A lone cysteine sits in a loop of the target, an IMPACT family protein from Microbacteriaceae, and the sequence used here may be just one domain of that protein. Beside that loop run a helix rich in charged residues and a stretch of small, mostly nonpolar residues near the N-terminus. The binder was a nanobody of 117 residues, numbered sequentially rather than by an antibody scheme. Nothing here was measured: every structure and every outcome is a prediction.

Target sequence: MPRRFPATVAVPVEHEIVITKSRFITTVAPVCGVEDADRVIAEVRRRYWDARHNCTAMVTGVLGDQARSSDDGEPSGTAGVPMLEVLRRRGLTDVVAVVTRYFGGVKLGAGGLVRAYSTSVS

Starting nanobody: EVQLVESGGGLVQPGGSLRLSCVGSGRTSDILYNGWYRQAPGQEPEFLARIARDGKTRYADSVKGRFTISRDLAKSTVYLQMDYLKPEDTAVYYCNALILRGLRVAWGQGTQVTVSS

The predicted pose of the binder on its target:
């Protein structure tokens, strides 16, 4: 019987962390370009339609030279940019990350959000 | 649900060519992109090529210029044309599909390619 192909190779992944009672659910998926990435983002938003924030970062292109991010209602610069910096620091391309946040009743402040979104994508 | 079946593998001499086929059935309109991967015994699986719904392609550096992904939408079939084959290309070749709804992946069962004199 041939060996089964591992389920984790080149596939979308999802994981969740909790920081100060807020849930941060990260989806990372391989993509070919911005159009695929936008479709993945839309699907994650459909799945987590009741979340206040679905923040995004993507790096595409053979040299990782096309990048985009969105804070999706978080304070400017507190979500998408930290996420994008993680993707770049890890040398990734042709990838989209979406972090879905459910507010847990305790505000984190701007520095807390930057750390939470960075940790979620790490 | 989406099901994938690969075919076209076999034994080929170095420098030769093969064309792999990956036939999809079921809800193939839900596929966001298709890809080809390979795995040699005792090694991590390796990405080879990917084709998106809009026709945009990506290739691993190790096969760029030698392998070509293409598709025939009417037949729900994805192809991998492999030229200038080397013994190092010996592996089981898998196709996959990322299904947009639920972000699930379907895999074929694999087809053996052996490049040997």
């Amino acid at each position: 019987m041939p060996r089964r192909f591992p389920a984790t190779v080149a596939v979308p992944v999802e994981h969740e962390i909790v920081i100060t009672k807020s849930r941060f659910i990260t989806t990372v998926a391989p993509v070919c370009g911005v159009e695929d990435a936008d479709r993945v983002i839309a699907e994650v938003r459909r799945r987590y339609w009741d979340a206040r924030h679905n923040c995004t970062a993507m790096v595409t292109g053979v040299l990782g030279d096309q990048a985009r991010s969105s804070d999706d209602g978080e304070p400017s610069g507190t979500a998408g940019v930290p996420m994008l910096e993680v993707l770049r620091r890890r040398g990734l391309t042709d990838v989209v990350a979406v972090v879905t946040r459910y507010f847990g009743g305790v505000k984190l402040g701007a520095g807390g959000l930057v750390r939470a979104y960075s940790t979620s994508v790490s | 649900e989406v099901q994938l079946v690969e075919s076209g593998g076999g034994l080929v001499q170095p420098g030769g060519s093969l064309r792999l086929s990956c036939v999809g059935s079921g809800r193939t309109s839900d596929i966001l992109y298709n890809g080809w991967y390979r795995q040699a015994p005792g090694q991590e699986p390796e990405f080879l090529a990917r084709i998106a719904r809009d026709g945009k392609t990506r290739y691993a550096d190790s096969v760029k210029g030698r392998f070509t992904i293409s598709r025939d939408l009417a037949k729900s079939t994805v192809y991998l044309q492999m030229d200038y084959l080397k013994p190092e290309d010996t592996a089981v070749y898998y196709c996959n599909a990322l299904i947009l709804r639920g972000l699930r992946v379907a895999w074929g069962q694999g087809t053996q390619v052996t490049v040997s004199s």

In the starting model, the binder's CDR2 gathered around target Cys32, with Arg58 also forming a salt bridge to target Asp94. CDR1 lay against target Pro30 and the helix residues Asp36 and Arg39. CDR3 reached further along the helix to Val40 and Glu43, and framework residues covered the N-terminal stretch. This design was the first running best, and each mutant was built on, and compared with, the running best of the moment.

D54G+R101N was predicted to weaken binding. In CDR2, binder Asp54 had sat near the like-charged target Glu35, and glycine made no steady contact. In CDR3, Arg101 had grazed target Glu43 and Arg46, while asparagine grazed only Glu43. Removing charges from beside like charges might have been expected to help, so the contacts did not explain the loss.

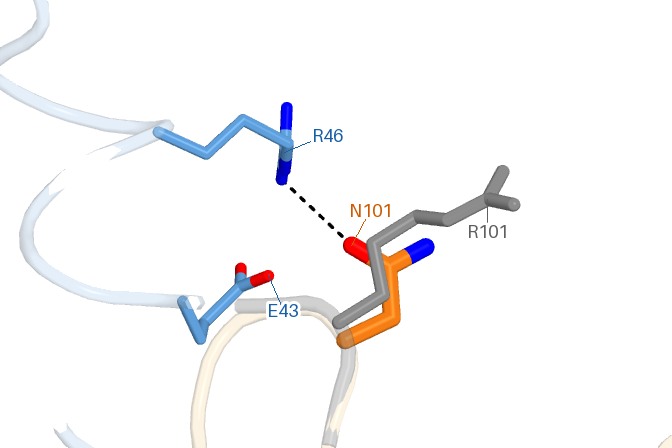
R101N near target Glu43 and Arg46, with the old side chain in gray, the new one in orange and target residues in blue. Here and below, any dashes link polar atoms that lie close in one sampled model; only those that persist from model to model count as bonds in the text.

R53Y+L103I scored about level with the running best. Tyrosine at CDR2 position 53 removed a positive charge from beside target Arg39 but hardly met that residue. In CDR3, Leu103 had rested on target Val40 and Glu43, whereas isoleucine lay on Pro12, Thr27 and Glu43. Binder Val105 also lost target Val11. The mutant seemed to trade one set of contacts for another, and it was not kept.

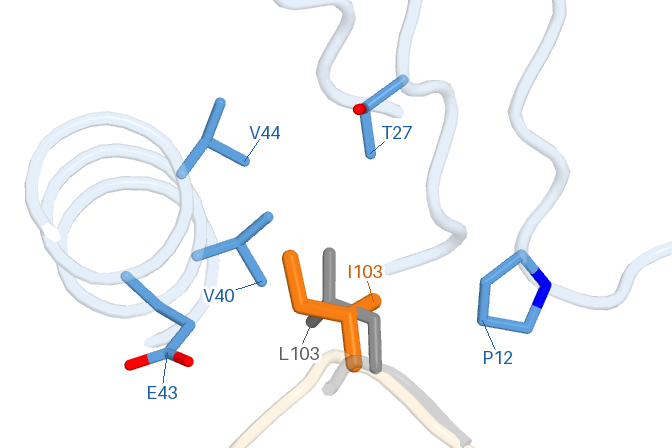
L103I among target Pro12, Thr27, Val40, Glu43 and Val44.

G102T+L103I scored far below the running best. No reliable binding pose emerged, so there were no new contacts to read. Binder Gly102 had made a backbone hydrogen bond to target Glu43. Since L103I had just been tolerated in another pairing, the threonine was the likelier cause, perhaps because this part of CDR3 needed glycine's backbone freedom or its small size.

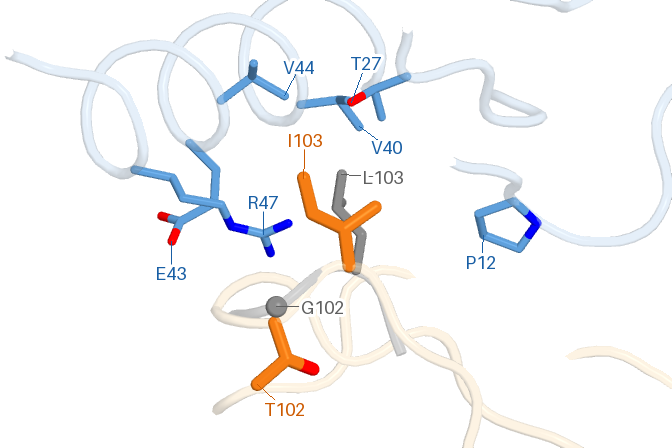
G102T and L103I, shown with target Pro12, Thr27, Val40, Glu43, Val44 and Arg47.

For A52L+D54T, the prediction was much weaker binding. The model could not place this mutant on the target with confidence. Binder Ala52 had put its methyl group directly against target Cys32, and a leucine may not have fitted there, although the replacement of Asp54 near target Glu35 could also have contributed.

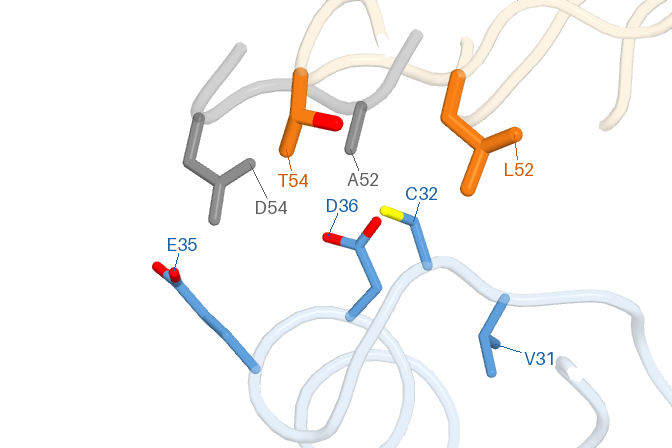
A52L and D54T beside target Val31, Cys32, Glu35 and Asp36.

Y33N+R58K was predicted to strengthen binding. In CDR1, asparagine kept the hydrogen bond that Tyr33 had made to the backbone of target Pro30 and added one to Asp36. The ring's packing on Pro30 was gone, but binder Leu98 now lay against that proline. In CDR2, Lys58 gave up arginine's hydrogen bond to the target Cys32 backbone, while keeping the packing on Cys32 and Asp94 and the salt bridge to Asp94. A small amide able to reach both backbone and carboxylate was a plausible source of the gain, though neither mutation was tested alone. This mutant became the running best.

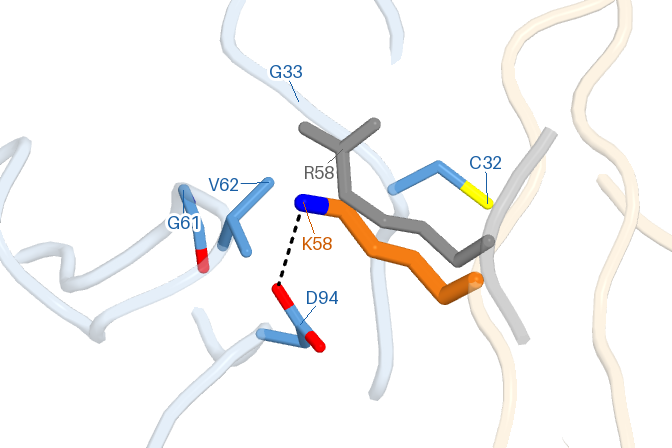
R58K with target Cys32, Gly33, Gly61, Val62 and Asp94.

N33R+K58M fell far below the new running best. Binder Arg33 still hydrogen-bonded to the target Pro30 backbone and formed a salt bridge with Asp36, but Leu98 came away from Pro30. Met58 lay on target Cys32 and Asp94 as lysine had, without the charge needed for a salt bridge. Binder Lys56 also settled onto Cys32. The new ion pair apparently did not make up for the one lost at Asp94, or for the lost packing on Pro30.

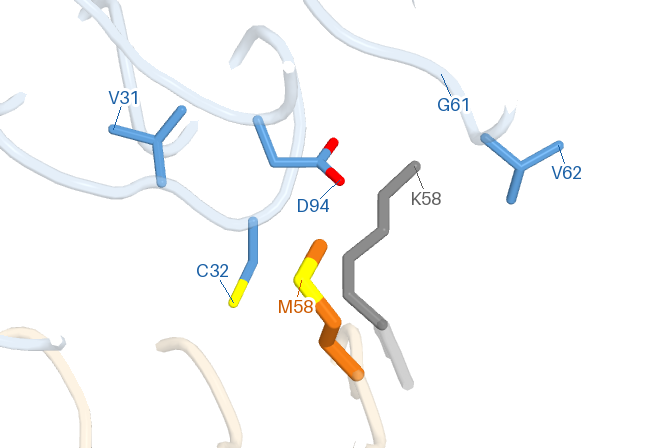
K58M near target Val31, Cys32, Gly61, Val62 and Asp94.

I51H+A52G left predicted binding essentially unchanged. Binder position 51 only brushed target Cys32, whether as isoleucine or histidine. Gly52 gave up alanine's packing and lightly touched Cys32 and Asp36, while binder Asn96 gained a hydrogen bond to the backbone of target Ala10. Shrinking position 52 thus appeared tolerable, but the running best stayed as it was.

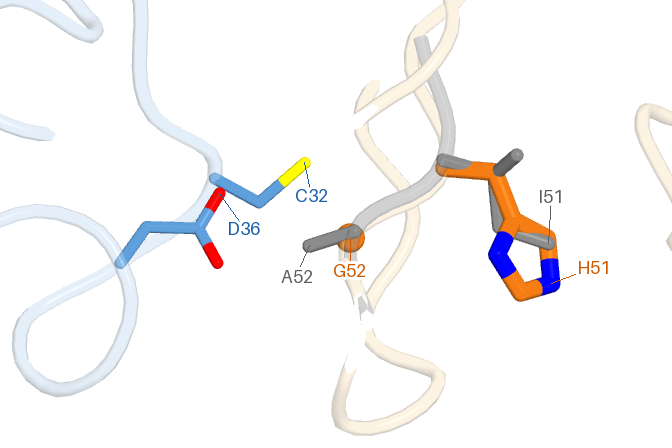
I51H and A52G next to target Cys32 and Asp36.

L32M+L103F scored below the running best. In CDR1, methionine kept leucine's contacts with target Asp36 and Arg39 and extended to Val40, which binder Leu100 now reached too. Phe103 spread over target Pro12, Thr27, Val40, Glu43 and Val44. Despite this wider coverage, the backbone hydrogen bond from binder Gly102 to Glu43 disappeared, suggesting that the added bulk had shifted CDR3 on the helix.

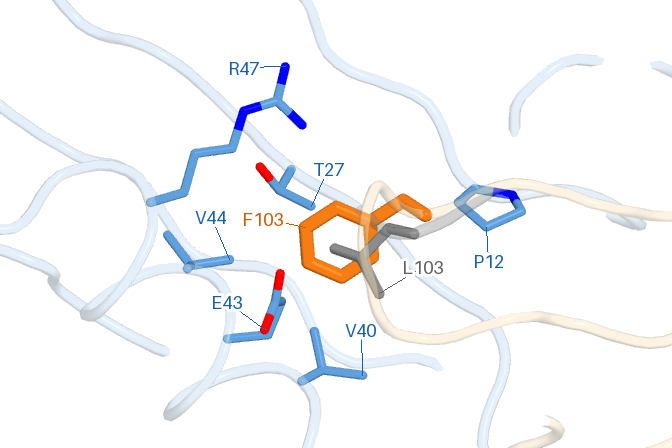
L103F among target Pro12, Thr27, Val40, Glu43, Val44 and Arg47.

Weaker binding was predicted for L32P+R53W. Proline at binder position 32 made only glancing contact with target Asp36 and Arg39, and Trp53 only skimmed Glu35 and Arg39. The effects spread into CDR3, where Leu98 left target Pro30, Leu100 moved from Glu43 to Val40, and Gly102 lost its hydrogen bond. Binder Lys56 gained packing on target Cys32. Proline's short, rigid ring may have loosened the hold on the helix, but its share could not be separated from the tryptophan's.

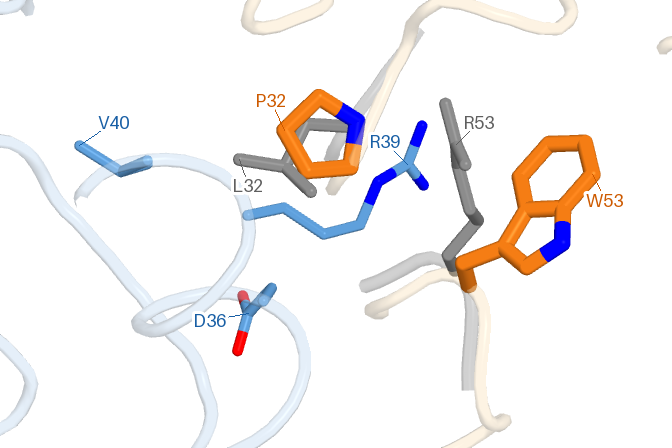
L32P and R53W, shown with target Asp36, Arg39 and Val40.

I51F+A52I was predicted to weaken binding sharply. No dependable complex was obtained. Both mutations added bulk to CDR2 beside target Cys32. Position 51 had accepted a histidine ring earlier, so suspicion fell mainly on position 52, where a branched side chain had again replaced the closely packed alanine.

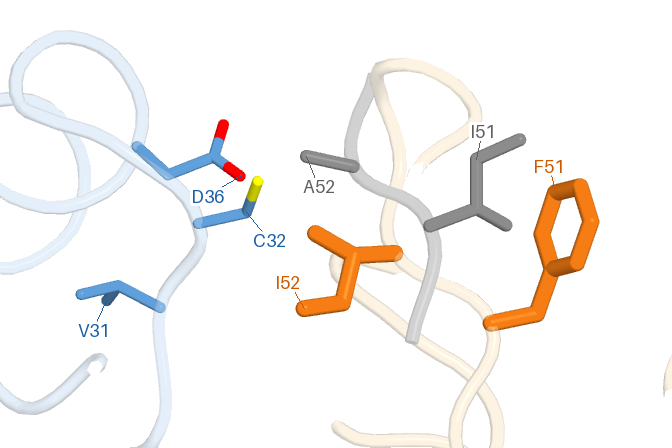
I51F and A52I beside target Val31, Cys32 and Asp36.

K58F+R101G scored far below the running best. Binder Phe58 lay on target Val62, Thr93 and Asp94, with neither the salt bridge nor the Cys32 contact, and Lys56 packed against target Gly33. Arg101 had rested on the like-charged target Arg46, whereas glycine only grazed Glu43. As with methionine, an uncharged position 58 left the Asp94 carboxylate without its partner, a likely cost.

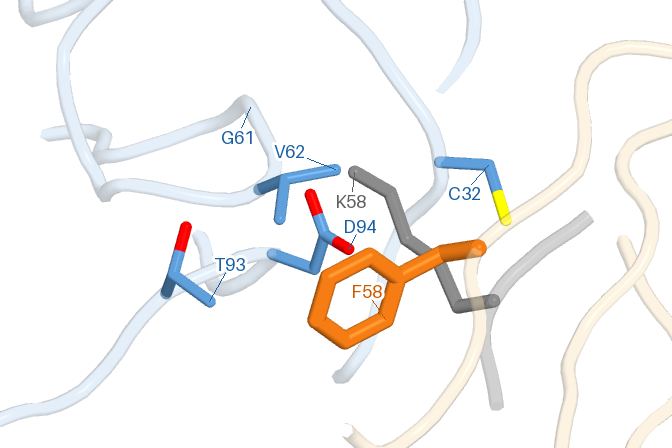
K58F with target Cys32, Gly61, Val62, Thr93 and Asp94.

I51H+L103W brought a large drop in predicted binding. Binder His51 again only brushed target Cys32. Trp103 covered the same broad patch as phenylalanine had, and Leu100 again reached target Val40. However, the hydrogen bonds from binder Gly102 to Glu43 and from Asn33 to Asp36 were both lost. Because I51H had been part of a neutral mutant, the tryptophan was the probable cause, its large ring perhaps prying the binder out of position.

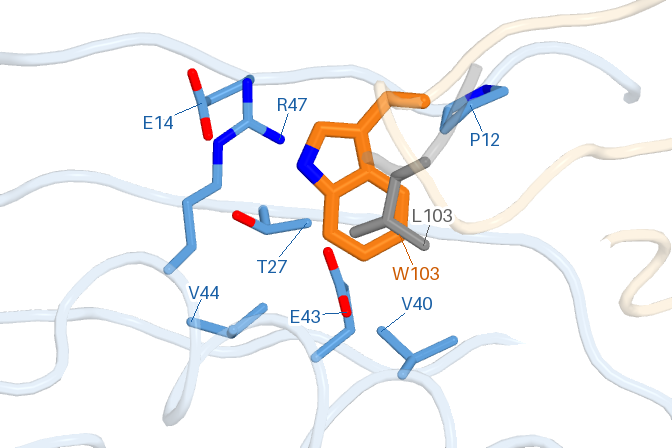
L103W among target Pro12, Glu14, Thr27, Val40, Glu43, Val44 and Arg47.

K56I+T57A scored above the running best. In CDR2, Lys56 had barely reached target Cys32, while isoleucine packed against it. Position 57 made no steady target contact as either threonine or alanine. A compact hydrophobic side chain suits the fairly nonpolar cysteine, and this contact came without any other being lost, so it was the simplest explanation. An indirect effect of Ala57 remained possible. Both mutations were carried forward in the new running best.

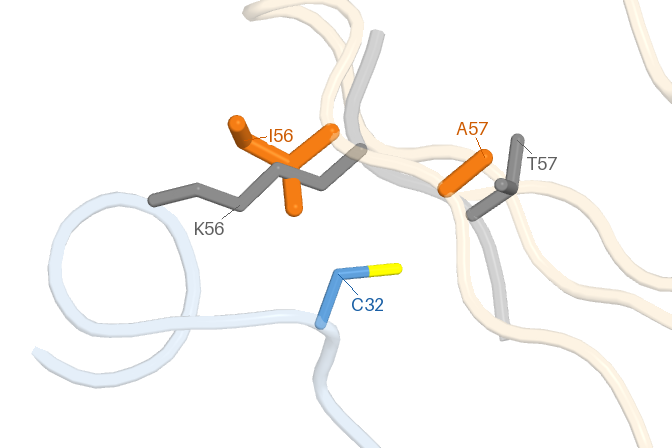
K56I and T57A beside target Cys32.

K58F+G102R was predicted to bind far more weakly than that design. Binder Phe58 again left target Cys32 and lost the salt bridge, this time lying on Gly61, Val62 and Asp94. Arg102 scarcely touched target Glu43 despite their opposite charges, and the backbone hydrogen bond was gone. Binder Leu100 gained target Val40, but Ala52 and Asp54 lost the packing they had by then made on target Asp36 and Glu35. With a polar anchor removed from both CDR2 and CDR3, either mutation could have driven the loss.

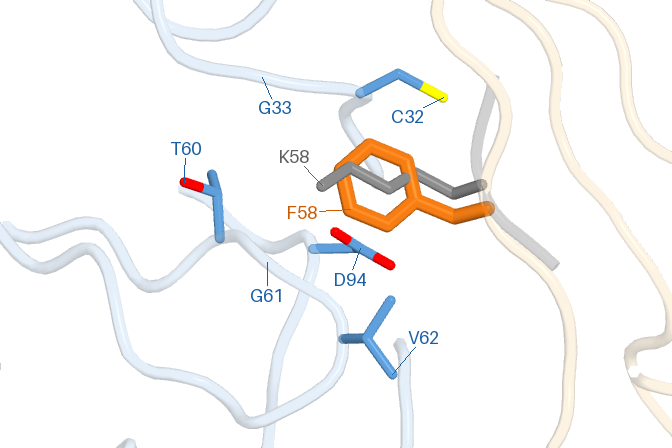
K58F near target Cys32, Gly33, Thr60, Gly61, Val62 and Asp94.

R50N+G102Y also scored far below the running best. Its placement on the target was too uncertain to interpret. In the running best, binder Arg50 stretched across target Pro30, Val31 and Cys32 and hydrogen-bonded to the Val9 backbone, a reach that asparagine was unlikely to match. Gly102 was replaced at the same time, so the importance of Arg50 was not isolated.

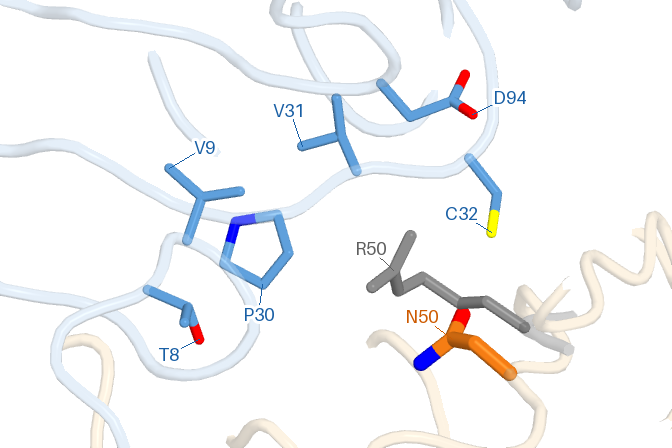
R50N with target Thr8, Val9, Pro30, Val31, Cys32 and Asp94.

A52F+L100A was predicted to weaken binding greatly. It too yielded no trustworthy pose. Binder Ala52 had fitted against target Cys32 and Asp36, and phenylalanine, like leucine and isoleucine, was probably too large for that space. Alanine at position 100 would also have removed most of the side chain that lay along target Arg39 and Glu43.

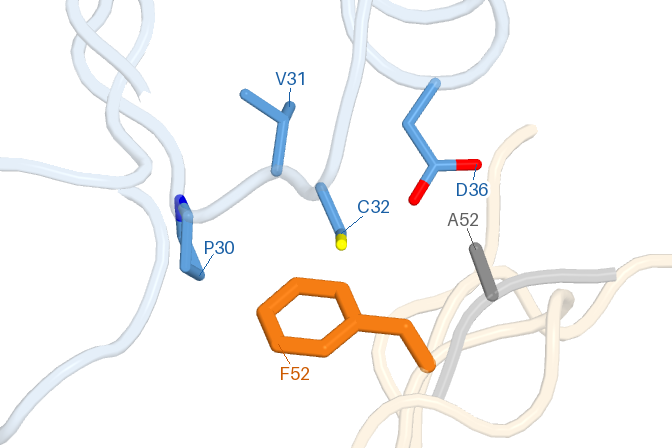
A52F beside target Pro30, Val31, Cys32 and Asp36.

The best design overall carried Y33N+K56I+T57A+R58K. It scored far above the starting nanobody, and its interface was modelled with confidence.

Final nanobody: EVQLVESGGGLVQPGGSLRLSCVGSGRTSDILNNGWYRQAPGQEPEFLARIARDGIAKYADSVKGRFTISRDLAKSTVYLQMDYLKPEDTAVYYCNALILRGLRVAWGQGTQVTVSS

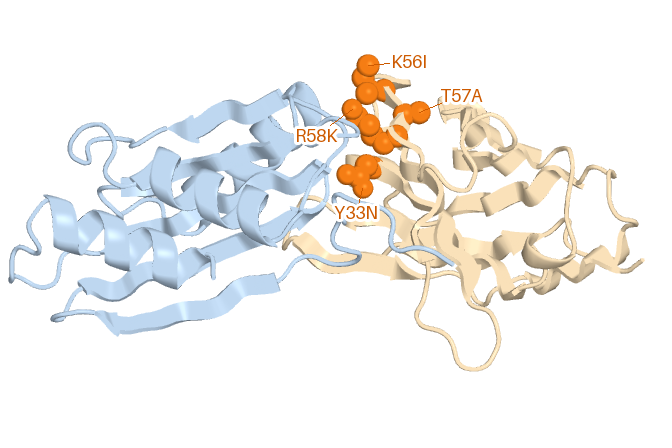
The whole final complex, with the target in pale blue, the binder in pale orange and the side chains that differ from the start as orange spheres.

Every mutant had changed two positions, so preferences at single positions remained inferences. Around target Cys32, the predictions favored a close fit from CDR2: the long Arg50, a small alanine or glycine at 52, and a hydrophobic isoleucine at 56. They favored a positive charge at binder position 58, facing target Asp94, and a small polar asparagine at 33, linking the Pro30 backbone to Asp36 while Leu98 covered Pro30.

Along the target helix, they favored keeping binder leucines at 32 and 100 against the charged side chains, glycine at 102 with its backbone bond to Glu43, and a medium aliphatic residue at 103. Mutants with bulk at 52, any side chain at 102, an aromatic ring at 103 or no charge at 58 all scored lower, and removing the like charges at 53, 54 or 101 brought no predicted gain in the pairings tried. On this target, the predictions rewarded added packing only when the existing hydrogen bonds to Asp36 and Glu43 and the salt bridge to Asp94 stayed in place.